A helical minibinder against a DUF1330 protein

The starting design is an 87-residue minibinder that rests three of its helices against a mostly helical face of its target, a DUF1330 domain-containing protein from Alphaproteobacteria.

Target sequence: MHSAYLIVEIEVKDSQAYKAYTAATPAVVAKYGGEFIVRGGRVDTREGAAPAGRVVVIRFPSYEKARAFYDCEDYAALLALRLSITDSRAFIVEGAD

Starting design: QSYSRSIFIFYIILQEIKELIQSGNIKTKKDIEDFIDAADKKYNLKGFIVILLYALVYAYYDDDDDDDDDYEDLLKLLERLIDVLRR

Structure prediction before any mutation:
Amino acid sequence: MHSAYLIVEIEVKDSQAYKAYTAATPAVVAKYGGEFIVRGGRVDTREGAAPAGRVVVIRFPSYEKARAFYDCEDYAALLALRLSITDSRAFIVEGAD
Amino acid sequence: QSYSRSIFIFYIILQEIKELIQSGNIKTKKDIEDFIDAADKKYNLKGFIVILLYALVYAYYDDDDDDDDDYEDLLKLLERLIDVLRR
């Protein structure tokens, strides 16, 4: 069973409302065994276009857990908030471990 | 489009807060906090919904620095969020 990673590139359009998203999201992430391993840290772009905004990487214990988190009822409200106040792209990728 | 129970309840609560602000029945941060507590009892909210509601309020009512016009920005956010939830 491989870890999996939800990777999100986030251009924040409403920084006040985004604080609400960042405050509430950890509880739901933890419910699915997720761990923030990158959360808006510095980015040093070496080639190609820089990420648009913040980079967030959340490690889950499995691909199925990452998908279950993203699709769960508890995250749906947070997702609605993120979509209303950001331009972002998100994808889930399985790890090599 | 069908909503889950949690999303539907969240949607209803956002509408109620919006209406109470617009009607002048919410005047202070305490009024909103009291409403969220009452909503938790009424709907038996999941903990993350309560955290999210408080975090939204505190985004526009952080520490009391005498900002009297925060309702307009909060109302605009509520309208956008309600619109996203309808989709």
């Amino acid at each position: 069973m491989h870890s999996a990673y939800l990777i999100v590139e986030i251009e924040v359009k409403d920084s006040q409302a985004y604080k609400a998203y960042t405050a509430a999201t950890p509880a739901v992430v933890a419910k699915y065994g997720g761990e923030f391993i990158v959360r808006g840290g510095r980015v040093d772009t070496r080639e190609g276009a820089a990420p648009a905004g913040r980079v967030v990487v959340i490690r889950f214990p499995s691909y199925e857990k990452a998908r279950a988190f993203y699709d769960c009822e508890d995250y749906a409200a947070l997702l609605a908030l993120r979509l209303s106040i950001t331009d972002s792209r998100a994808f889930i990728v399985e790890g090599a471990d | 489009q069908s909503y889950s129970r949690s999303i539907f309840i969240f949607y209803i609560i956002l509408q109620e807060i919006k209406e109470l602000i617009q009607s002048g029945n919410i005047k202070t941060k305490k009024d909103i906090e009291d409403f969220i507590d009452a909503a938790d009892k009424k709907y038996n909210l999941k903990g993350f919904i309560v955290i999210l509601l408080y975090a939204l309020v505190y985004a526009y009512y952080d520490d009391d620095d005498d900002d009297d016009d925060d309702y307009e920005d909060l109302l605009k956010l509520l309208e956008r969020l309600i619109d996203v939830l309808r989709r």

The binder's helix 3 lays Phe48, Leu52 and Leu56 across a surface of target alanines and leucines, with Phe10 from helix 1 and Leu77, Leu81 and Val84 from helix 4 alongside. At one edge, binder Lys46 forms salt bridges with target Glu73 and Asp74. At the other, binder Arg80 pairs with target Asp14.

All structures and outcomes here are computed predictions, not experimental findings. Every mutation is in the binder, and each candidate is built on and compared with the template, the best design so far.

Q: What happens when Arg5, in helix 1, changes to Gln?

A: The prediction is about level, so the template stays. Arg5 only grazes target Glu73, and Gln makes no lasting contact. The positive charge seems to contribute little here.

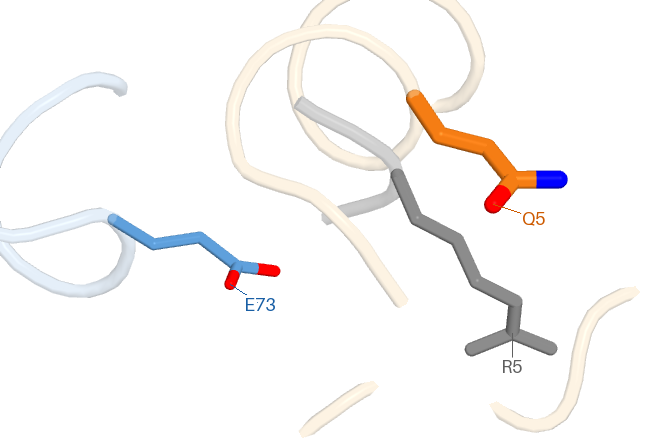
Arg5 to Gln near target Glu73, with the old side chain gray, the new one orange and target residues blue. These views use one predicted model apiece and draw its polar contacts as dashes; the text follows the consensus of the predictions, so the two can differ.

Q: What about its neighbor, Ser6 to Lys?

A: This candidate comes out ahead in the prediction and becomes the template. Ser6 hydrogen-bonds to target Glu73, whereas the longer Lys lies against Glu73 and forms a salt bridge with target Asp74. Binder Lys46 loses its salt bridges to both, so Lys6 may be taking over at this acidic edge.

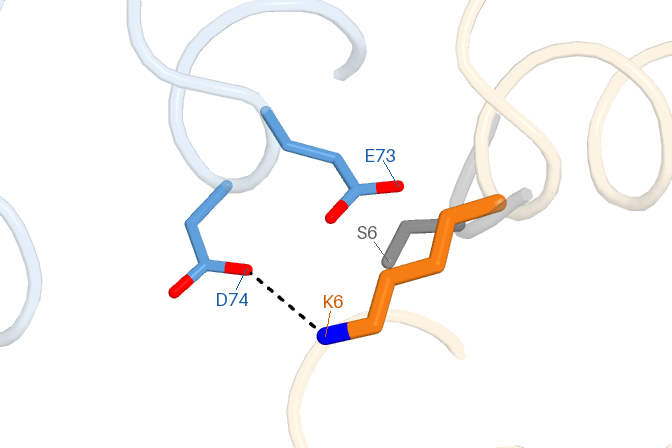
Ser6 to Lys beside target Glu73 and Asp74.

Q: How do Phe48 to Lys and Ala55 to Met in helix 3 fare together with Leu77 to Tyr in helix 4?

A: They fall far behind, with no reliable bound arrangement predicted. In the template, Phe48 covers target Asp74, Ala77 and Leu78, Ala55 meets target Ala20, and Leu77 touches target Ala17 and Leu81. Adding charge and bulk could disrupt this largely nonpolar fit, but no single mutation can be blamed.

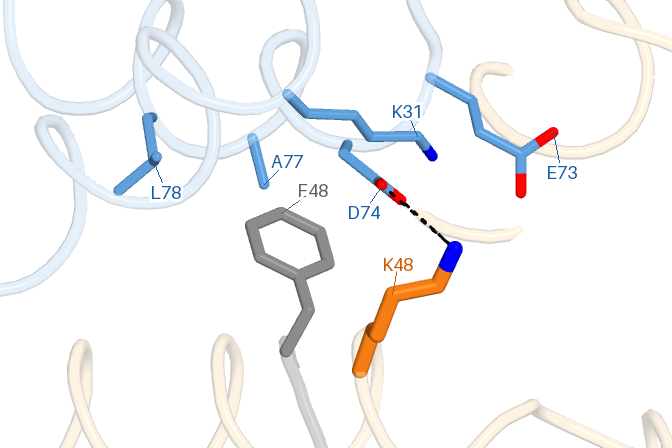
Phe48 to Lys among target Lys31, Glu73, Asp74, Ala77 and Leu78.

Q: Suppose helix 4 takes Arg80 to Glu, Leu81 to Gln and Leu85 to Gln?

A: The candidate lands far behind, and its placement on the target is uncertain. The template's Arg80 pairs with target Asp14 and hydrogen-bonds to the backbone of target Ser84, while both leucines touch target Ala80. Reversing the charge and making the leucines polar plausibly undermines both kinds of contact.

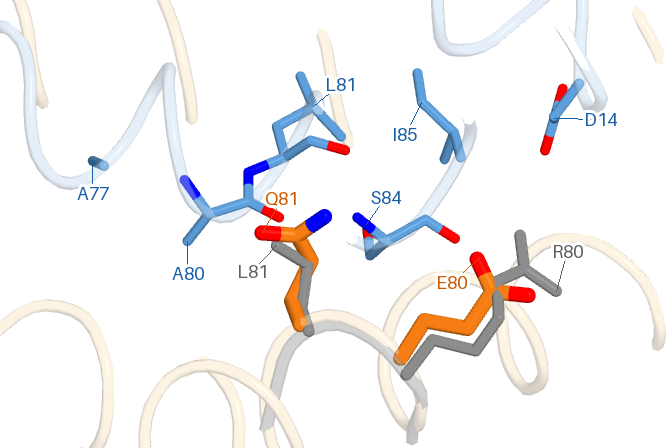
Leu81 to Gln and Arg80 to Glu, laid onto the template's pose near target Asp14, Ala80, Leu81 and Ser84.

Q: What does Asp73 to Asn do, earlier in helix 4?

A: It leaves the prediction essentially unchanged and is not kept. Asp73 has no stable partner on the target, and the neutral Asn merely brushes target Gln16.

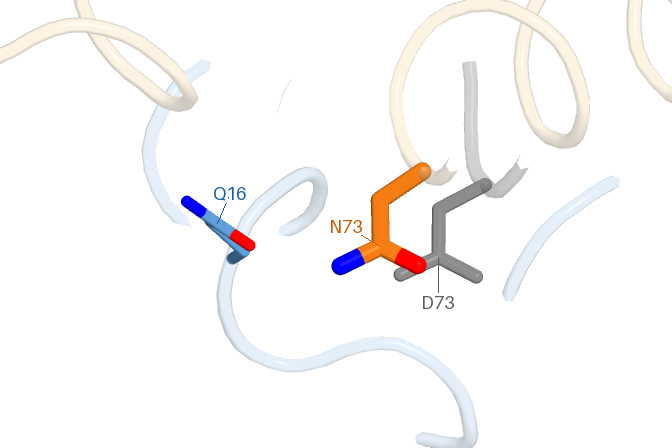
Asp73 to Asn near target Gln16.

Q: And Leu56 to Ile, in helix 3?

A: It comes out far ahead, giving a new template. Leu56 rests against target Ala20 and Leu81, and Ile touches the same residues more lightly, so the contacts do not explain the gain. Ile branches closer to the backbone, which might let the neighboring helices settle better.

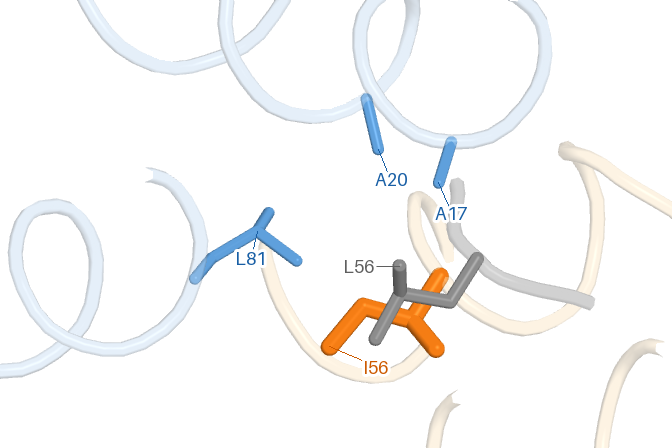
Leu56 to Ile facing target Ala17, Ala20 and Leu81.

Q: Where does Arg80 to Asp leave the design?

A: Behind in the prediction. The salt bridge to target Asp14 and the backbone hydrogen bond to target Ser84 both disappear, leaving a faint touch on Ser84. This edge appears to prefer a long, positive side chain to a short, negative one.

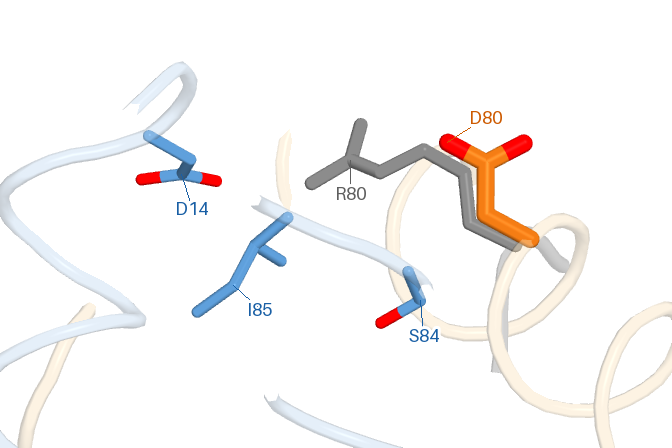
Arg80 to Asp near target Asp14, Ser84 and Ile85.

Q: What follows from Phe48 to Tyr, which adds a hydroxyl to the ring?

A: The candidate drops far behind. Phe48 contacts target Ala24, Val28, Asp74 and Leu78. Tyr keeps Val28 and Asp74 but trades Ala24 and Leu78 for Ala27. The hydroxyl may be hard to accommodate among these mostly nonpolar neighbors.

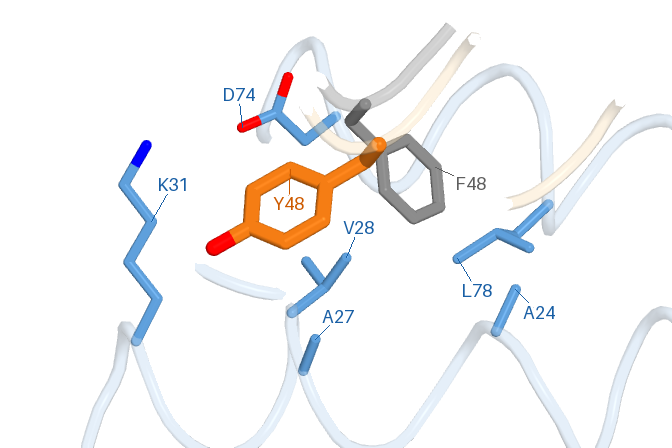
Phe48 to Tyr among target Ala24, Ala27, Val28, Asp74 and Leu78.

Q: How does the combination of Lys6 to Ser, Ile7 to Leu and Val84 to Tyr compare?

A: It comes out ahead, and all three mutations enter the template. Ser6 gives up the salt bridge to target Asp74 and regains its hydrogen bond to target Glu73. Leu7 keeps Ile's contacts with target Ala76 and Ala77, and Tyr84 keeps Val's with target Ala80, Leu83 and Ser84. Elsewhere, binder Phe48 shifts toward target Ala27 and Lys31. The larger Tyr may cover its patch more fully, but the credit belongs to the group.

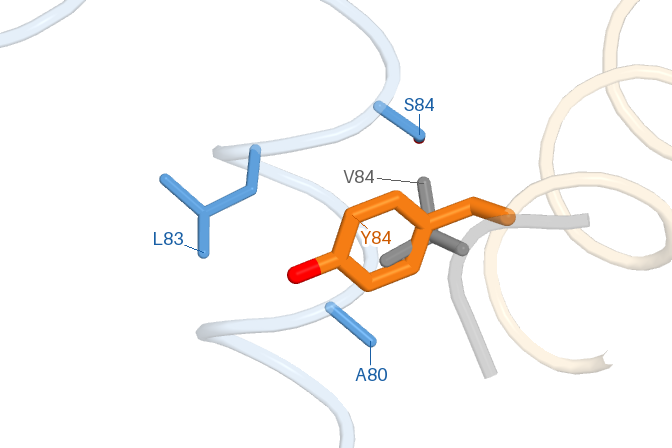
Val84 to Tyr against target Ala80, Leu83 and Ser84.

Q: Next, what of Lys46 to Ala, Arg80 to Gly and Leu81 to Phe?

A: The prediction puts them far behind and finds no dependable docking. In the template, Lys46 again pairs with target Glu73, Arg80 pairs with target Asp14, and binder Leu81 meets the target's own Leu81. The candidate removes both charges, puts flexible Gly in a helix and enlarges a central side chain. Any of these could matter.

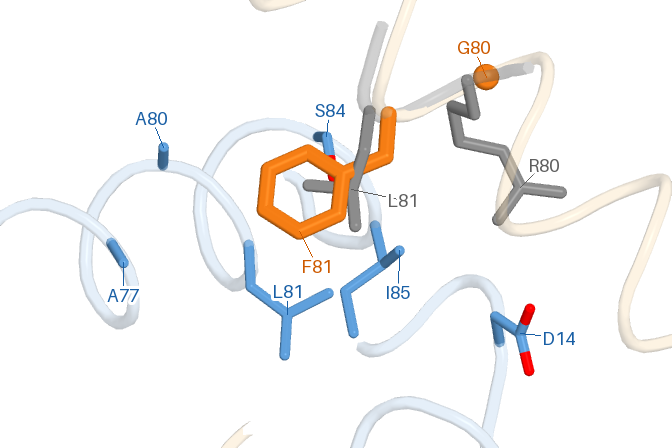
Leu81 to Phe and Arg80 to Gly near target Asp14, Ala80, Leu81 and Ser84.

Q: What is the effect of Phe10 to Leu, in helix 1?

A: This candidate finishes far behind. Both side chains touch target Ala77, so the partner alone does not account for it. Binder Arg80 also slips off target Ser84 and Ile85, suggesting that the ring may help hold the binder's helices in position.

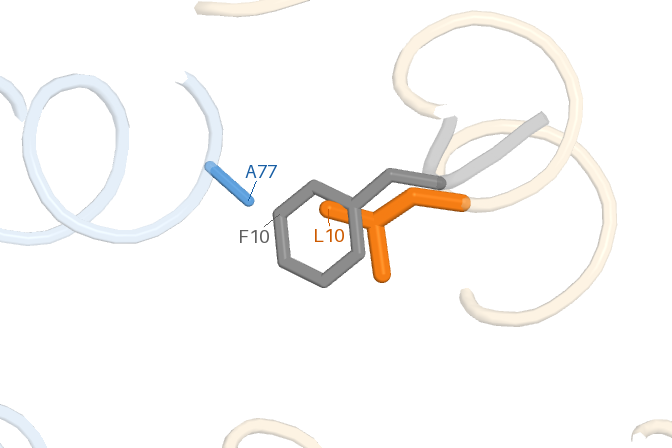
Phe10 to Leu beside target Ala77.

Q: How about Ser4 to Asn, in the loop before helix 1?

A: It comes out neither ahead nor behind, and Ser stays. Ser4 has no persistent target contact in this template. Asn reaches target Glu73, but that peripheral touch brings no evident benefit.

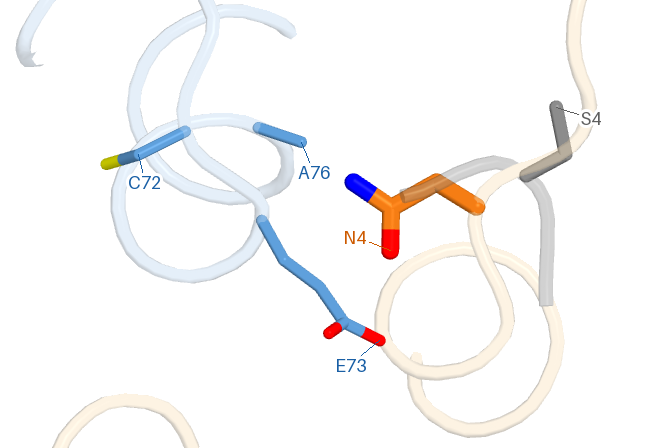
Ser4 to Asn near target Cys72, Glu73 and Ala76.

Q: What happens with Lys46 to Ile, Leu52 to Phe and Ala59 to Asn together?

A: They come out far behind. Ile46 touches target Glu73 without a salt bridge. Phe52 retains target Ala77 and Leu78 but exchanges Ala24 for Leu81. Asn59 preserves the backbone hydrogen bond to target Gln16 and adds contact with Ala20. Binder Ile51 also loses target Ala24, so helix 3 may be displaced, though this candidate cannot show by which mutation.

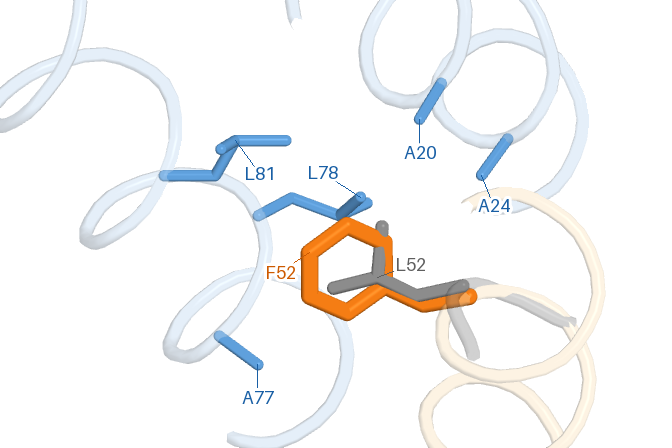
Leu52 to Phe among target Ala20, Ala24, Ala77, Leu78 and Leu81.

Q: And Tyr58 to Ser, also in helix 3?

A: The prediction hardly moves, and the template stands. Neither side chain engages the target in a sustained way, which probably explains why shedding the ring matters so little.

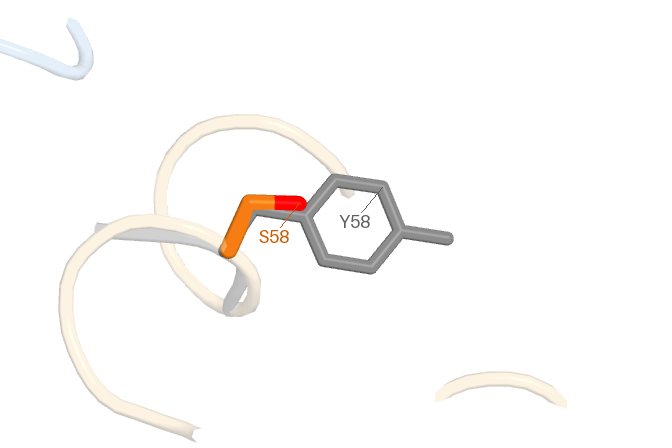
Tyr58 to Ser, with no target residue close enough to be drawn.

Q: What comes of Leu77 to Ala, in helix 4?

A: It puts the design far behind. Leu77 reaches target Ala17, and Ala loses that contact. A target alanine offers only a methyl group, so the binder probably has to supply the length that closes the gap.

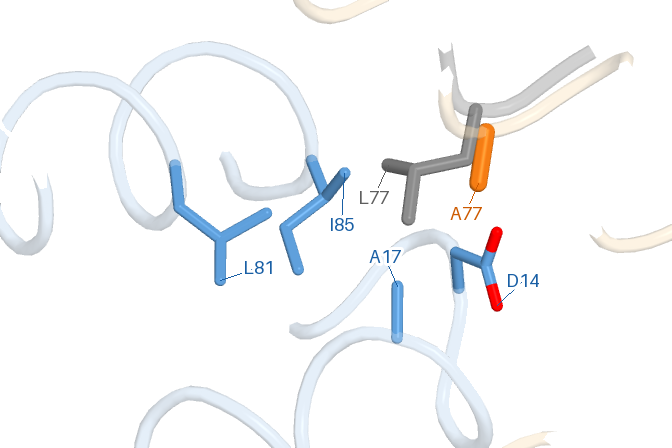
Leu77 to Ala near target Asp14, Ala17, Leu81 and Ile85.

Q: How does Leu52 to Phe fare on its own?

A: Far behind in the prediction. Phe keeps Leu's contacts with target Ala24, Ala77 and Leu78 and adds Ala20 and Leu81. A wider reach need not mean a better fit, and the ring may crowd the center of the interface. This mutation could be enough to explain the earlier triple containing it.

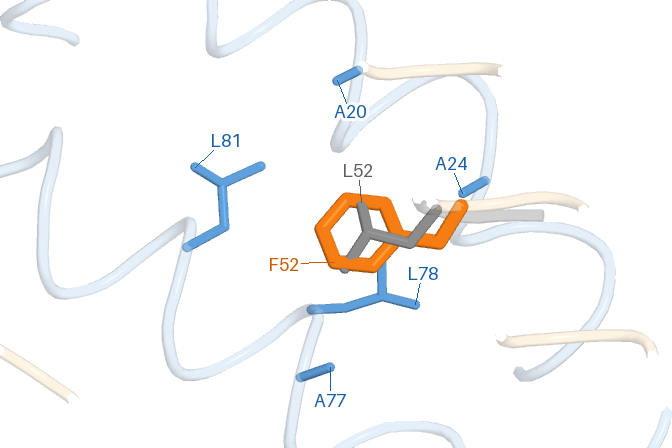
Leu52 to Phe alone, facing target Ala20, Ala24, Ala77, Leu78 and Leu81.

Q: What about Lys46 to Leu, in the loop before helix 3?

A: The candidate comes out ahead and becomes the template. The salt bridge to target Glu73 gives way to simple contact with that residue. Exposed salt bridges often gain little over contact with water, and Leu may sit well against the glutamate's carbon chain. Ala and Ile appeared here only alongside other mutations, so their own effects remain unknown.

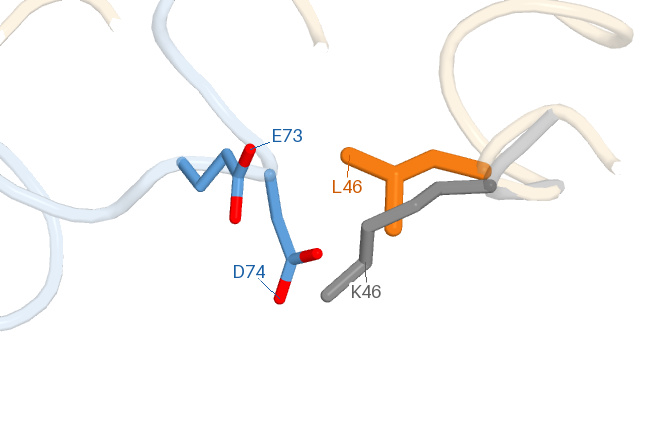
Lys46 to Leu beside target Glu73 and Asp74.

Q: With Leu46 in place, what does Ser4 to Asn do?

A: It comes out about even and is not adopted. Ser4 still has no firm target contact, and Asn only skims target Glu73 and Ala76.

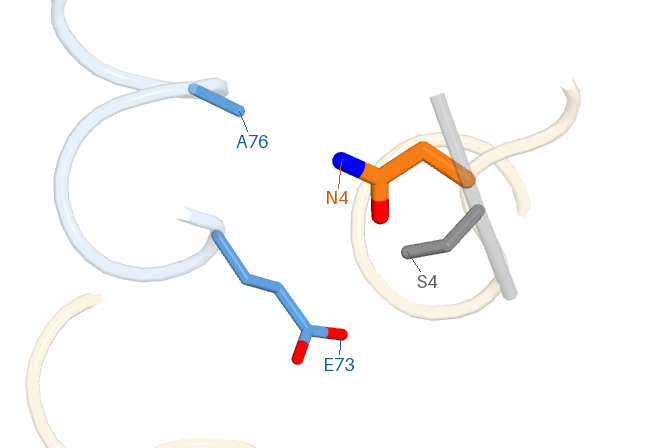
Ser4 to Asn on the Leu46 template, near target Glu73 and Ala76.

The best design overall carries Ile7 to Leu, Lys46 to Leu, Leu56 to Ile and Val84 to Tyr, with position 6 back at Ser. It comes out far ahead of the start in the prediction, and its interface is modelled with confidence.

Final design: QSYSRSLFIFYIILQEIKELIQSGNIKTKKDIEDFIDAADKKYNLLGFIVILLYAIVYAYYDDDDDDDDDYEDLLKLLERLIDYLRR

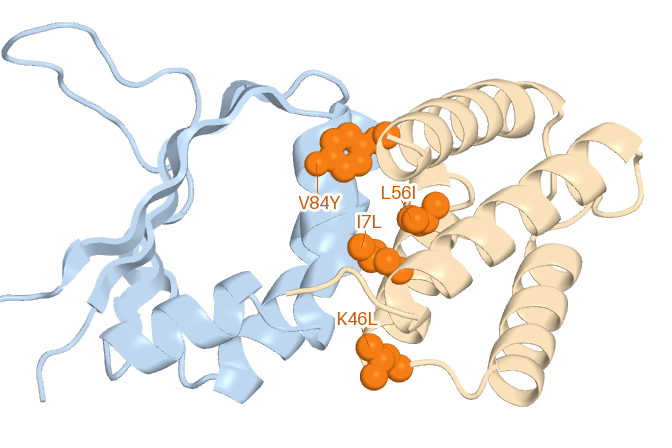
The whole final complex, with the target pale blue, the binder pale orange and side chains that differ from the start as orange spheres.

The predictions favor closely fitted nonpolar side chains over this alanine-rich face. On the binder, that means Phe48 against target Val28, Leu52 against target Ala24, Ala77 and Leu78, and Ile56 over target Ala20. It also means Phe10 on target Ala77 and Leu77 on target Ala17. Binder Leu7, Leu81 and Tyr84 extend the cover along the target helix from Ala76 to Ser84, though none was tested alone.

At the edges, the predictions favor a long, positive Arg80 facing target Asp14, while target Glu73 is well served by a hydrogen bond from binder Ser6 and nonpolar contact from Leu46. Binder positions 4, 5, 58 and 73 tolerate the mutations tried. The changes to avoid, by these predictions, are a hydroxyl on the ring at 48, a ring at 52, smaller side chains at 10 or 77, and an acid at 80.